The target is a DUF6093 family protein from Propionibacterium freudenreichii.

Target sequence: MAAMTPEMLHKARAAFESTLTDTVTITRPTGTHLDANKTRVTDWTPVWTGAGLVQQSSWQTAVIDKAGLAKIVTTHIAKLPVSADVKPGDRITVTDSLDPANQHTWQVGADHSQGWAVLRRMQVDPV

Starting binder: SRYRKLFEKIKDALKQFVNLAEKISPKGRKRLRKKIKIFLELLQDNGLFPDLSDEEIDRFPNAKSKEEAEKYYDELVKKAKEYYDELEKQ

This is the structural model for those sequences.
């Protein structure tokens, strides 16, 4: 019996990339400058544009607040082609979406991609 | 196994389509139908999904309600699971 090969995984990537229904731009912090109010603000440099999708995860996470109360938090995942130039600390702006409510800027956190990934999966929070 | 992981990714992608269809405009749904069809055809062409007739492929993207889409999602997932279970035996 033939095991799943790297070739089959590469072919699968084309199929999964076709599921990315939105257009996104990724920006990276590359420096700072002072604004008119003498406040230091981050320079966000565009580094990549392409297909993507941000979704609410079916995954729910419980966190404990300072009062000791458990609270359920919903997470979001950004899905991108494996070739996307993305890393923690970047921001993703959804610019053309099937759902206009998704046209929002997201702060990139942890990389949830796995080995043999068909897509990059990045945890994101709304900005 | 790698087959099990790929099956789970396929299932997740199909669920993504159901969830998107619920939230989007009629114009967006037309675009979504095209994406679903391309996804399924690419998988079939690469031996990663069971062969379906054109009618079966069209049922899911042409679903007219959330209930109908979830029904067809369940049917597709069942067929895919049987296909991947068979691959795993080999």
């Amino acid at each position: 019996m033939a095991a799943m090969t790297p070739e089959m995984l590469h072919k699968a990537r084309a199929a999964f990339e076709s599921t990315l229904t939105d257009t996104v731009t990724i920006t990276r912090p590359t420096g700072t400058h002072l604004d008119a109010n003498k406040t230091r603000v981050t320079d966000w440099t565009p580094v990549w544009t392409g297909a993507g999708l941000v979704q609410q995860s079916s995954w729910q996470t419980a966190v404990i607040d300072k009062a000791g109360l458990a609270k359920i938090v919903t997470t979001h995942i950004a899905k991108l082609p494996v070739s996307a130039d993305v890393k923690p600390g970047d921001r993703i702006t959804v610019t053309d979406s099937l759902d206009p409510a998704n046209q929002h800027t997201w702060q990139v956190g942890a990389d949830h991609s796995q080995g043999w990934a068909v897509l990059r999966r990045m945890q994101v929070d709304p900005v | 196994s790698r087959y099990r992981k790929l099956f789970e990714k396929i299932k997740d992608a199909l669920k993504q389509f159901v969830n998107l269809a619920e939230k989007i405009s009629p114009k967006g749904r037309k675009r979504l139908r095209k994406k679903i069809k391309i996804f399924l055809e690419l998988l079939q062409d690469n031996g990663l999904f069971p062969d379906l007739s054109d009618e079966e492929i069209d049922r899911f993207p042409n679903a007219k309600s959330k209930e109908e889409a979830e029904k067809y999602y369940d049917e597709l997932v069942k067929k895919a699971k049987e296909y991947y279970d068979e691959l795993e035996k080999q």

All structures and binding effects described here are computed, and none is measured.

## Candidate 1: R2K

R2K is predicted to be harmless, and the starting design stays as the reference. In the binder's first helix, Arg2 lies against target Met4 and Trp116 and hydrogen bonds to the Met4 backbone. Lysine keeps the nonpolar contacts without the bond, which suggests that the bond adds little.

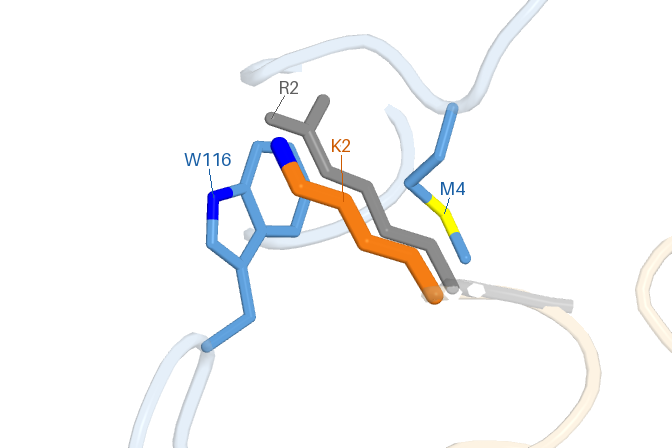
R2K beside target Met4 and Trp116, with the old side chain gray, the new one orange and target residues blue. These views use one predicted model apiece and draw its polar contacts as dashes; the text follows the consensus of the predictions, so the two can differ.

## Candidate 2: L6N

With L6N, computed binding goes down. Binder Leu6, in helix 1, rests against target Met4 and Phe16. The variant has no reliably modelled placement, but a polar amide is probably a poor partner for these greasy side chains.

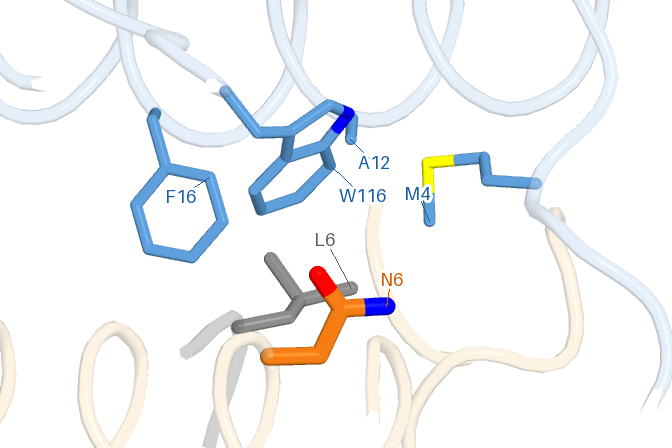
L6N with target Met4, Ala12, Phe16 and Trp116.

## Candidate 3: R2I, Y3I, A13R

Together, R2I, Y3I and A13R leave computed binding about level and are not kept. All three sit in helix 1. Ile2 still meets target Met4 and Trp116 but loses the backbone hydrogen bond. Ile3 touches target Met8, whereas Tyr3 touched Met4 and bonded to the Ala2 backbone.

Arg13 keeps alanine's contact with target Phe16 and adds hydrogen bonds to Thr19. Meanwhile, binder Gln16 loses its own bond to the Thr19 backbone and its contacts with target Leu53 and Gln55. Gains and losses may cancel.

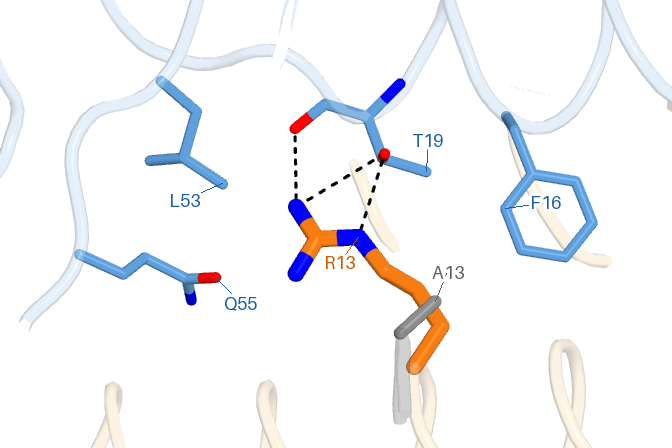
A13R with target Phe16, Thr19, Leu53 and Gln55.

## Candidate 4: F39Q

F39Q makes a much poorer predicted binder. From helix 2, binder Phe39 covers Ala15, Phe16 and Thr19 on a target helix. With glutamine the docking becomes uncertain, plausibly because this largely nonpolar patch needs the broad face of the ring.

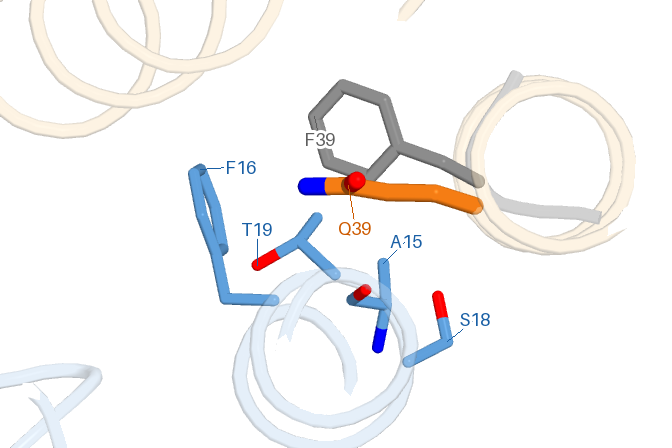
F39Q laid onto the earlier design's pose, with target Ala15, Phe16, Ser18 and Thr19.

## Candidate 5: E88D

E88D makes no real difference to predicted binding and is set aside. Glu88, in binder helix 4, only grazes target Met1. The shorter aspartate keeps the charge and has no lasting target contact, so little seems to be at stake here.

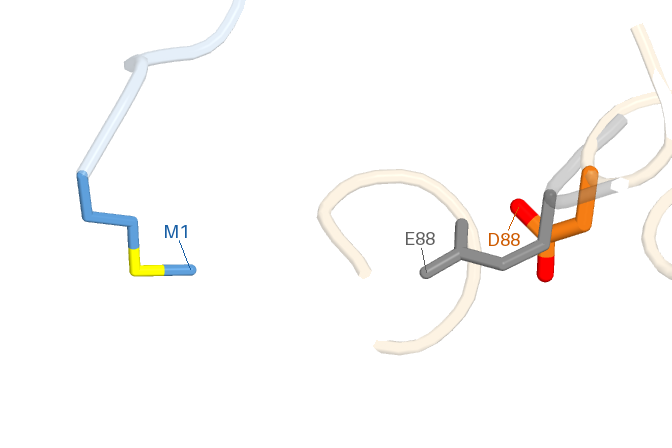
E88D with target Met1.

## Candidate 6: F39L

Computed binding goes down sharply with F39L. Leucine is hydrophobic, yet replacing the helix 2 ring that spans target Ala15, Phe16 and Thr19 again leaves no dependable model of the complex. Taken with the glutamine result, this suggests that size and aromatic shape matter beyond greasiness.

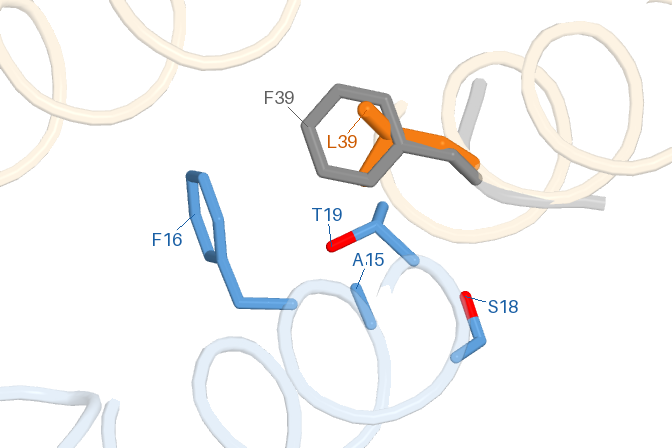
F39L with target Ala15, Phe16, Ser18 and Thr19.

## Candidate 7: K35A

The K35A candidate is expected to be a weaker binder. Lys35, in binder helix 2, brushes target Ser18, Leu20 and Thr21, while alanine loses the touch on Leu20. The long side chain may help cover this edge, though such faint contacts explain the result only partly.

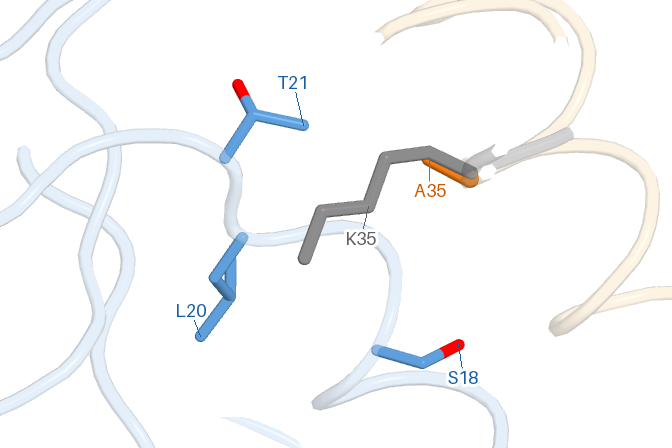
K35A with target Ser18, Leu20 and Thr21.

## Candidate 8: R2E

R2E is predicted to be harmless, and the reference is unchanged. Glutamate keeps arginine's contact and backbone hydrogen bond with target Met4 but no longer reaches Trp116. Since even a charge reversal is tolerated, binder position 2 appears undemanding.

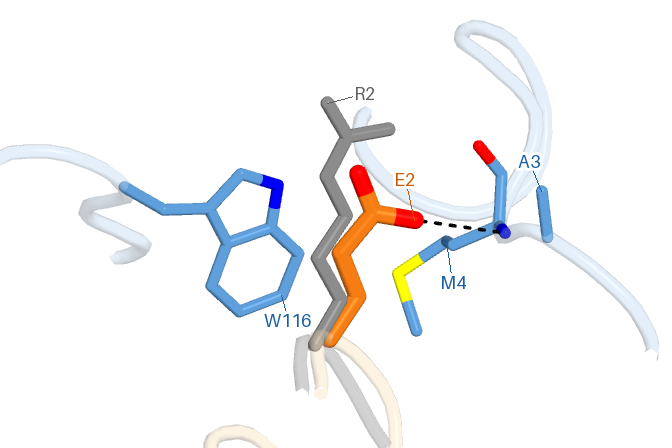
R2E with target Ala3, Met4 and Trp116.

## Candidate 9: L32E

L32E is predicted to be very harmful. Binder Leu32, in helix 2, sits against Leu98 in a target loop, and the variant cannot be placed with confidence. Burying a carboxylate against leucine would cost hydration with no charged partner to repay it, a likely reason for the drop.

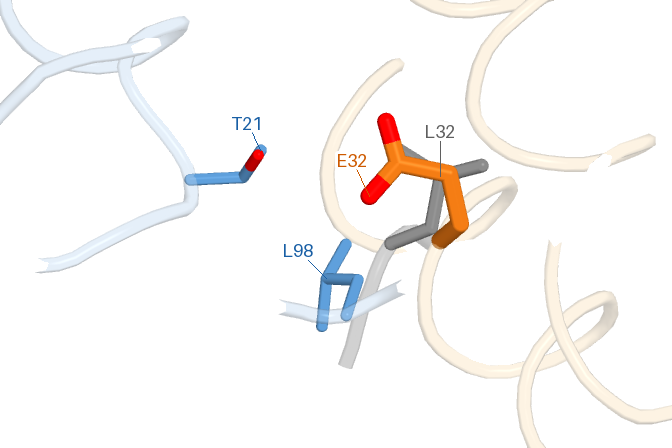
L32E laid onto the earlier design's pose, with target Thr21 and Leu98.

## Candidate 10: L48V

L48V gives a poorer predicted binder. Leu48 reaches from a binder loop to target Ala12. The variant's position on the target is unresolved, but valine, though still nonpolar, may be too short to meet so small a side chain.

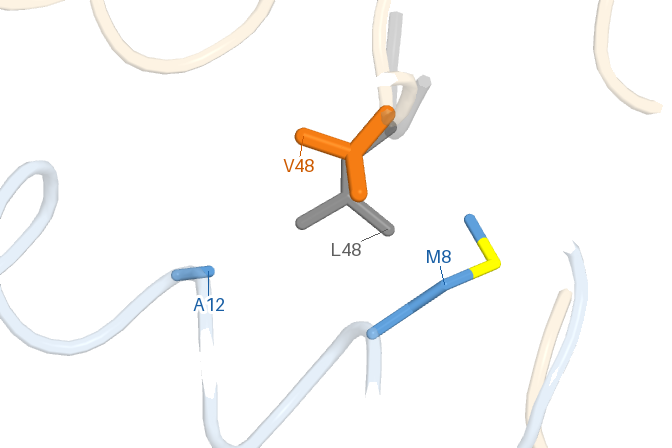
L48V with target Met8 and Ala12.

## Candidate 11: K9A

With K9A, computed binding goes up, and this candidate becomes the reference. Lys9, in binder helix 1, lies against target Phe16 and Val118. Alanine keeps only Phe16, while binder Lys5 gains a contact with target Trp116. Removing a long, charged side chain may let the helix settle better on this nonpolar surface.

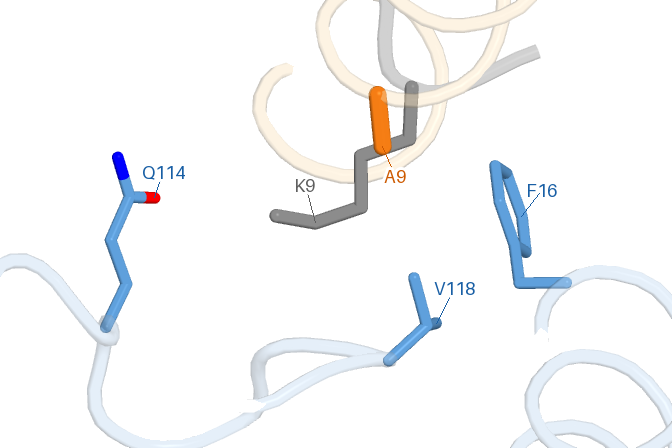
K9A with target Phe16, Gln114 and Val118.

## Candidate 12: F17A

F17A is predicted to be helpful and joins K9A in the reference. Binder Phe17, in helix 1, leans on target Thr19, whereas alanine makes no persistent target contact. The contacts do not explain the gain, although the ring may have been crowding its neighbours.

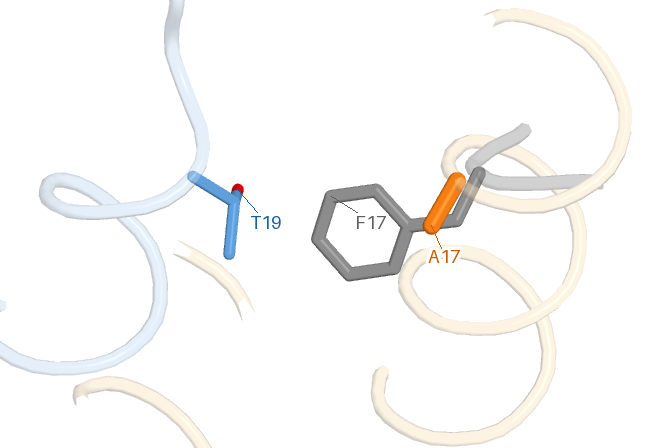
F17A with target Thr19.

## Candidate 13: R2E, Y3L, G28A

Combining R2E, Y3L and G28A gives a better predicted binder, and all three swaps carry forward. In the reference, Arg2 now only skims target Met4 and Leu9, and Glu2 is similarly loose beside Ala3 and Met4. Leu3 gives up tyrosine's contact with target Met4 and its bond to the Ala2 backbone, just grazing Met1.

In helix 2, Ala28 turns glycine's faint touch on target Leu98 into a firm contact. Alanine also generally stabilizes helices relative to glycine. Either effect could help, but no single swap can be credited.

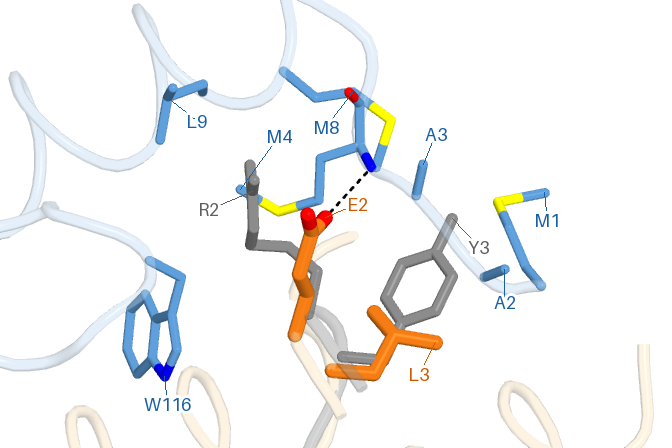
Y3L and R2E with target Met1, Ala2, Ala3, Met4, Met8, Leu9 and Trp116.

## Candidate 14: K5Q, N46D, K66R

The candidate carrying K5Q, N46D and K66R is expected to be a weaker binder and is dropped. In helix 1, Lys5 lightly touches target Gln114, Gly115 and Trp116, while Gln5 lies against Trp116 and hydrogen bonds to it. In helix 2, Asp46 replaces asparagine's hydrogen bond to target Lys11 with a salt bridge. Position 66, in helix 4, has no stable target contact either way.

Binder Ala9, however, loses a contact it has in the reference with target Trp116. That loss may outweigh the new polar interactions, but this candidate cannot show which swap is responsible.

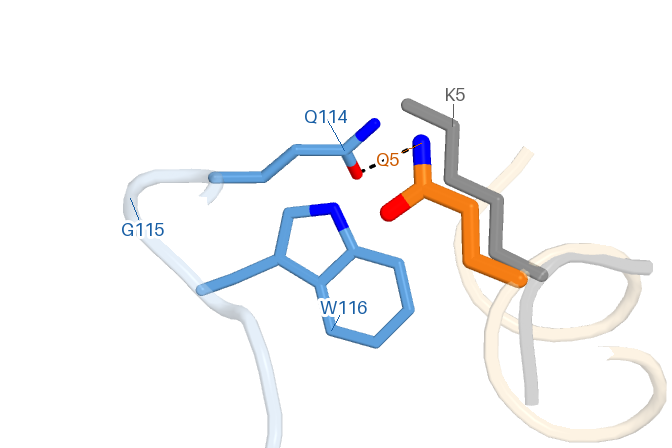
K5Q with target Gln114, Gly115 and Trp116.

## Candidate 15: L20M

L20M yields a better predicted binder, which becomes the reference. Binder Leu20, in helix 1, only brushes target Thr21, Leu98 and Asp99. Methionine settles against both target Leu53 and Leu98. Its longer, flexible chain probably bridges these leucines more easily than branched leucine can.

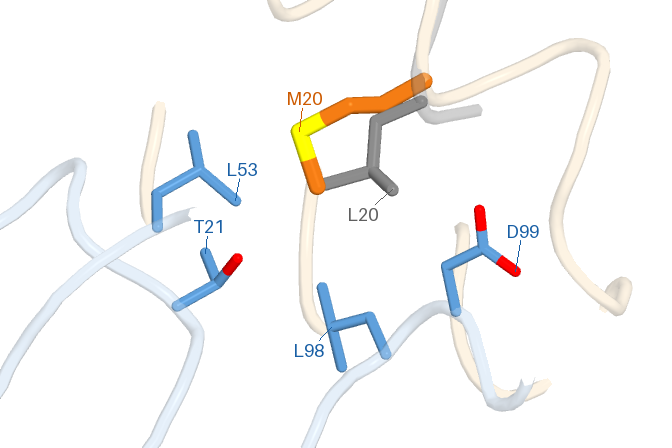
L20M with target Thr21, Leu53, Leu98 and Asp99.

## Candidate 16: K5Q

On its own, K5Q is predicted to be harmful and is not adopted. Binder Lys5 now rests against target Gly115 and Trp116. Glutamine stays on Gly115 and bonds to its backbone but leaves Trp116. Both candidates with this swap lose a contact with that tryptophan, through Ala9 earlier and position 5 here, so lysine may better support the fit around the ring.

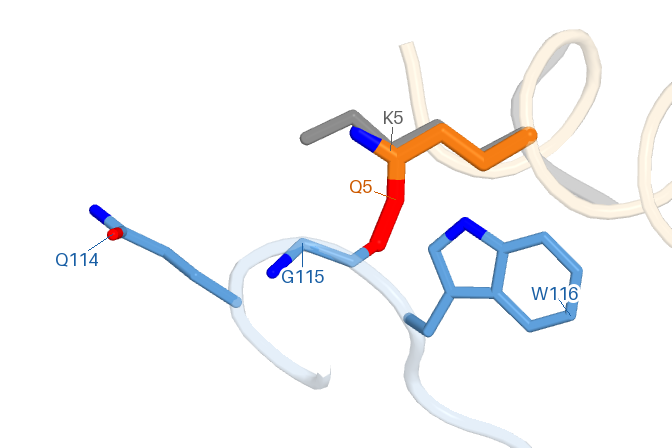
K5Q with target Gln114, Gly115 and Trp116.

## What the predictions favor

The best design is candidate 15, carrying R2E, Y3L, K9A, F17A, L20M and G28A. It is a far better predicted binder than the start, with a confidently modelled interface.

Final binder: SELRKLFEAIKDALKQAVNMAEKISPKARKRLRKKIKIFLELLQDNGLFPDLSDEEIDRFPNAKSKEEAEKYYDELVKKAKEYYDELEKQ

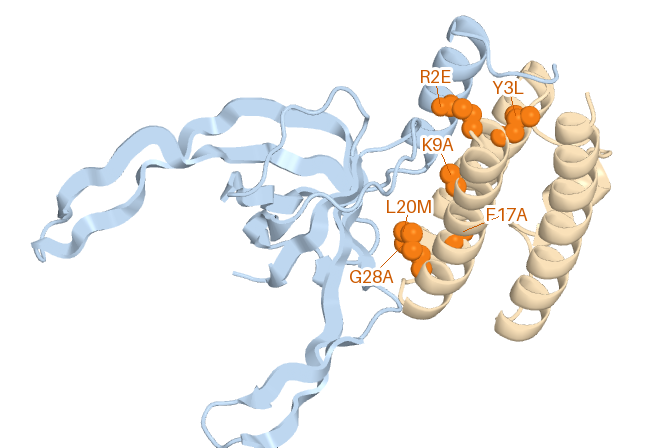
The final complex, with the target pale blue, the binder pale orange and side chains that differ from the start as orange spheres.

The predictions favor close nonpolar cover of two target regions. On the target helix bearing Ala12, Ala15, Phe16 and Thr19, they prefer an aromatic ring at binder position 39 and leucines at 6 and 48, with binder Ile10, Ala13, Leu42 and Leu43 completing the surface. Around target Leu98, they prefer leucine at binder position 32 and methionine at 20, which also reaches target Leu53. Binder Ala28 adds contact here, though it is never tested alone.

Alanine is favored at binder positions 9 and 17, and lysine at 5 and 35, beside target Trp116 and Thr21 respectively. Binder positions 2 and 88 tolerate the swaps tried. The final model also has salt bridges from binder Asp12 to target Lys79 and from binder Lys23 to target Asp99, whose contributions are untested.

The predictions argue against polar or charged side chains at binder positions 6, 32 and 39, smaller hydrophobic ones at 39 and 48, and trading contact with target Trp116 for an extra hydrogen bond.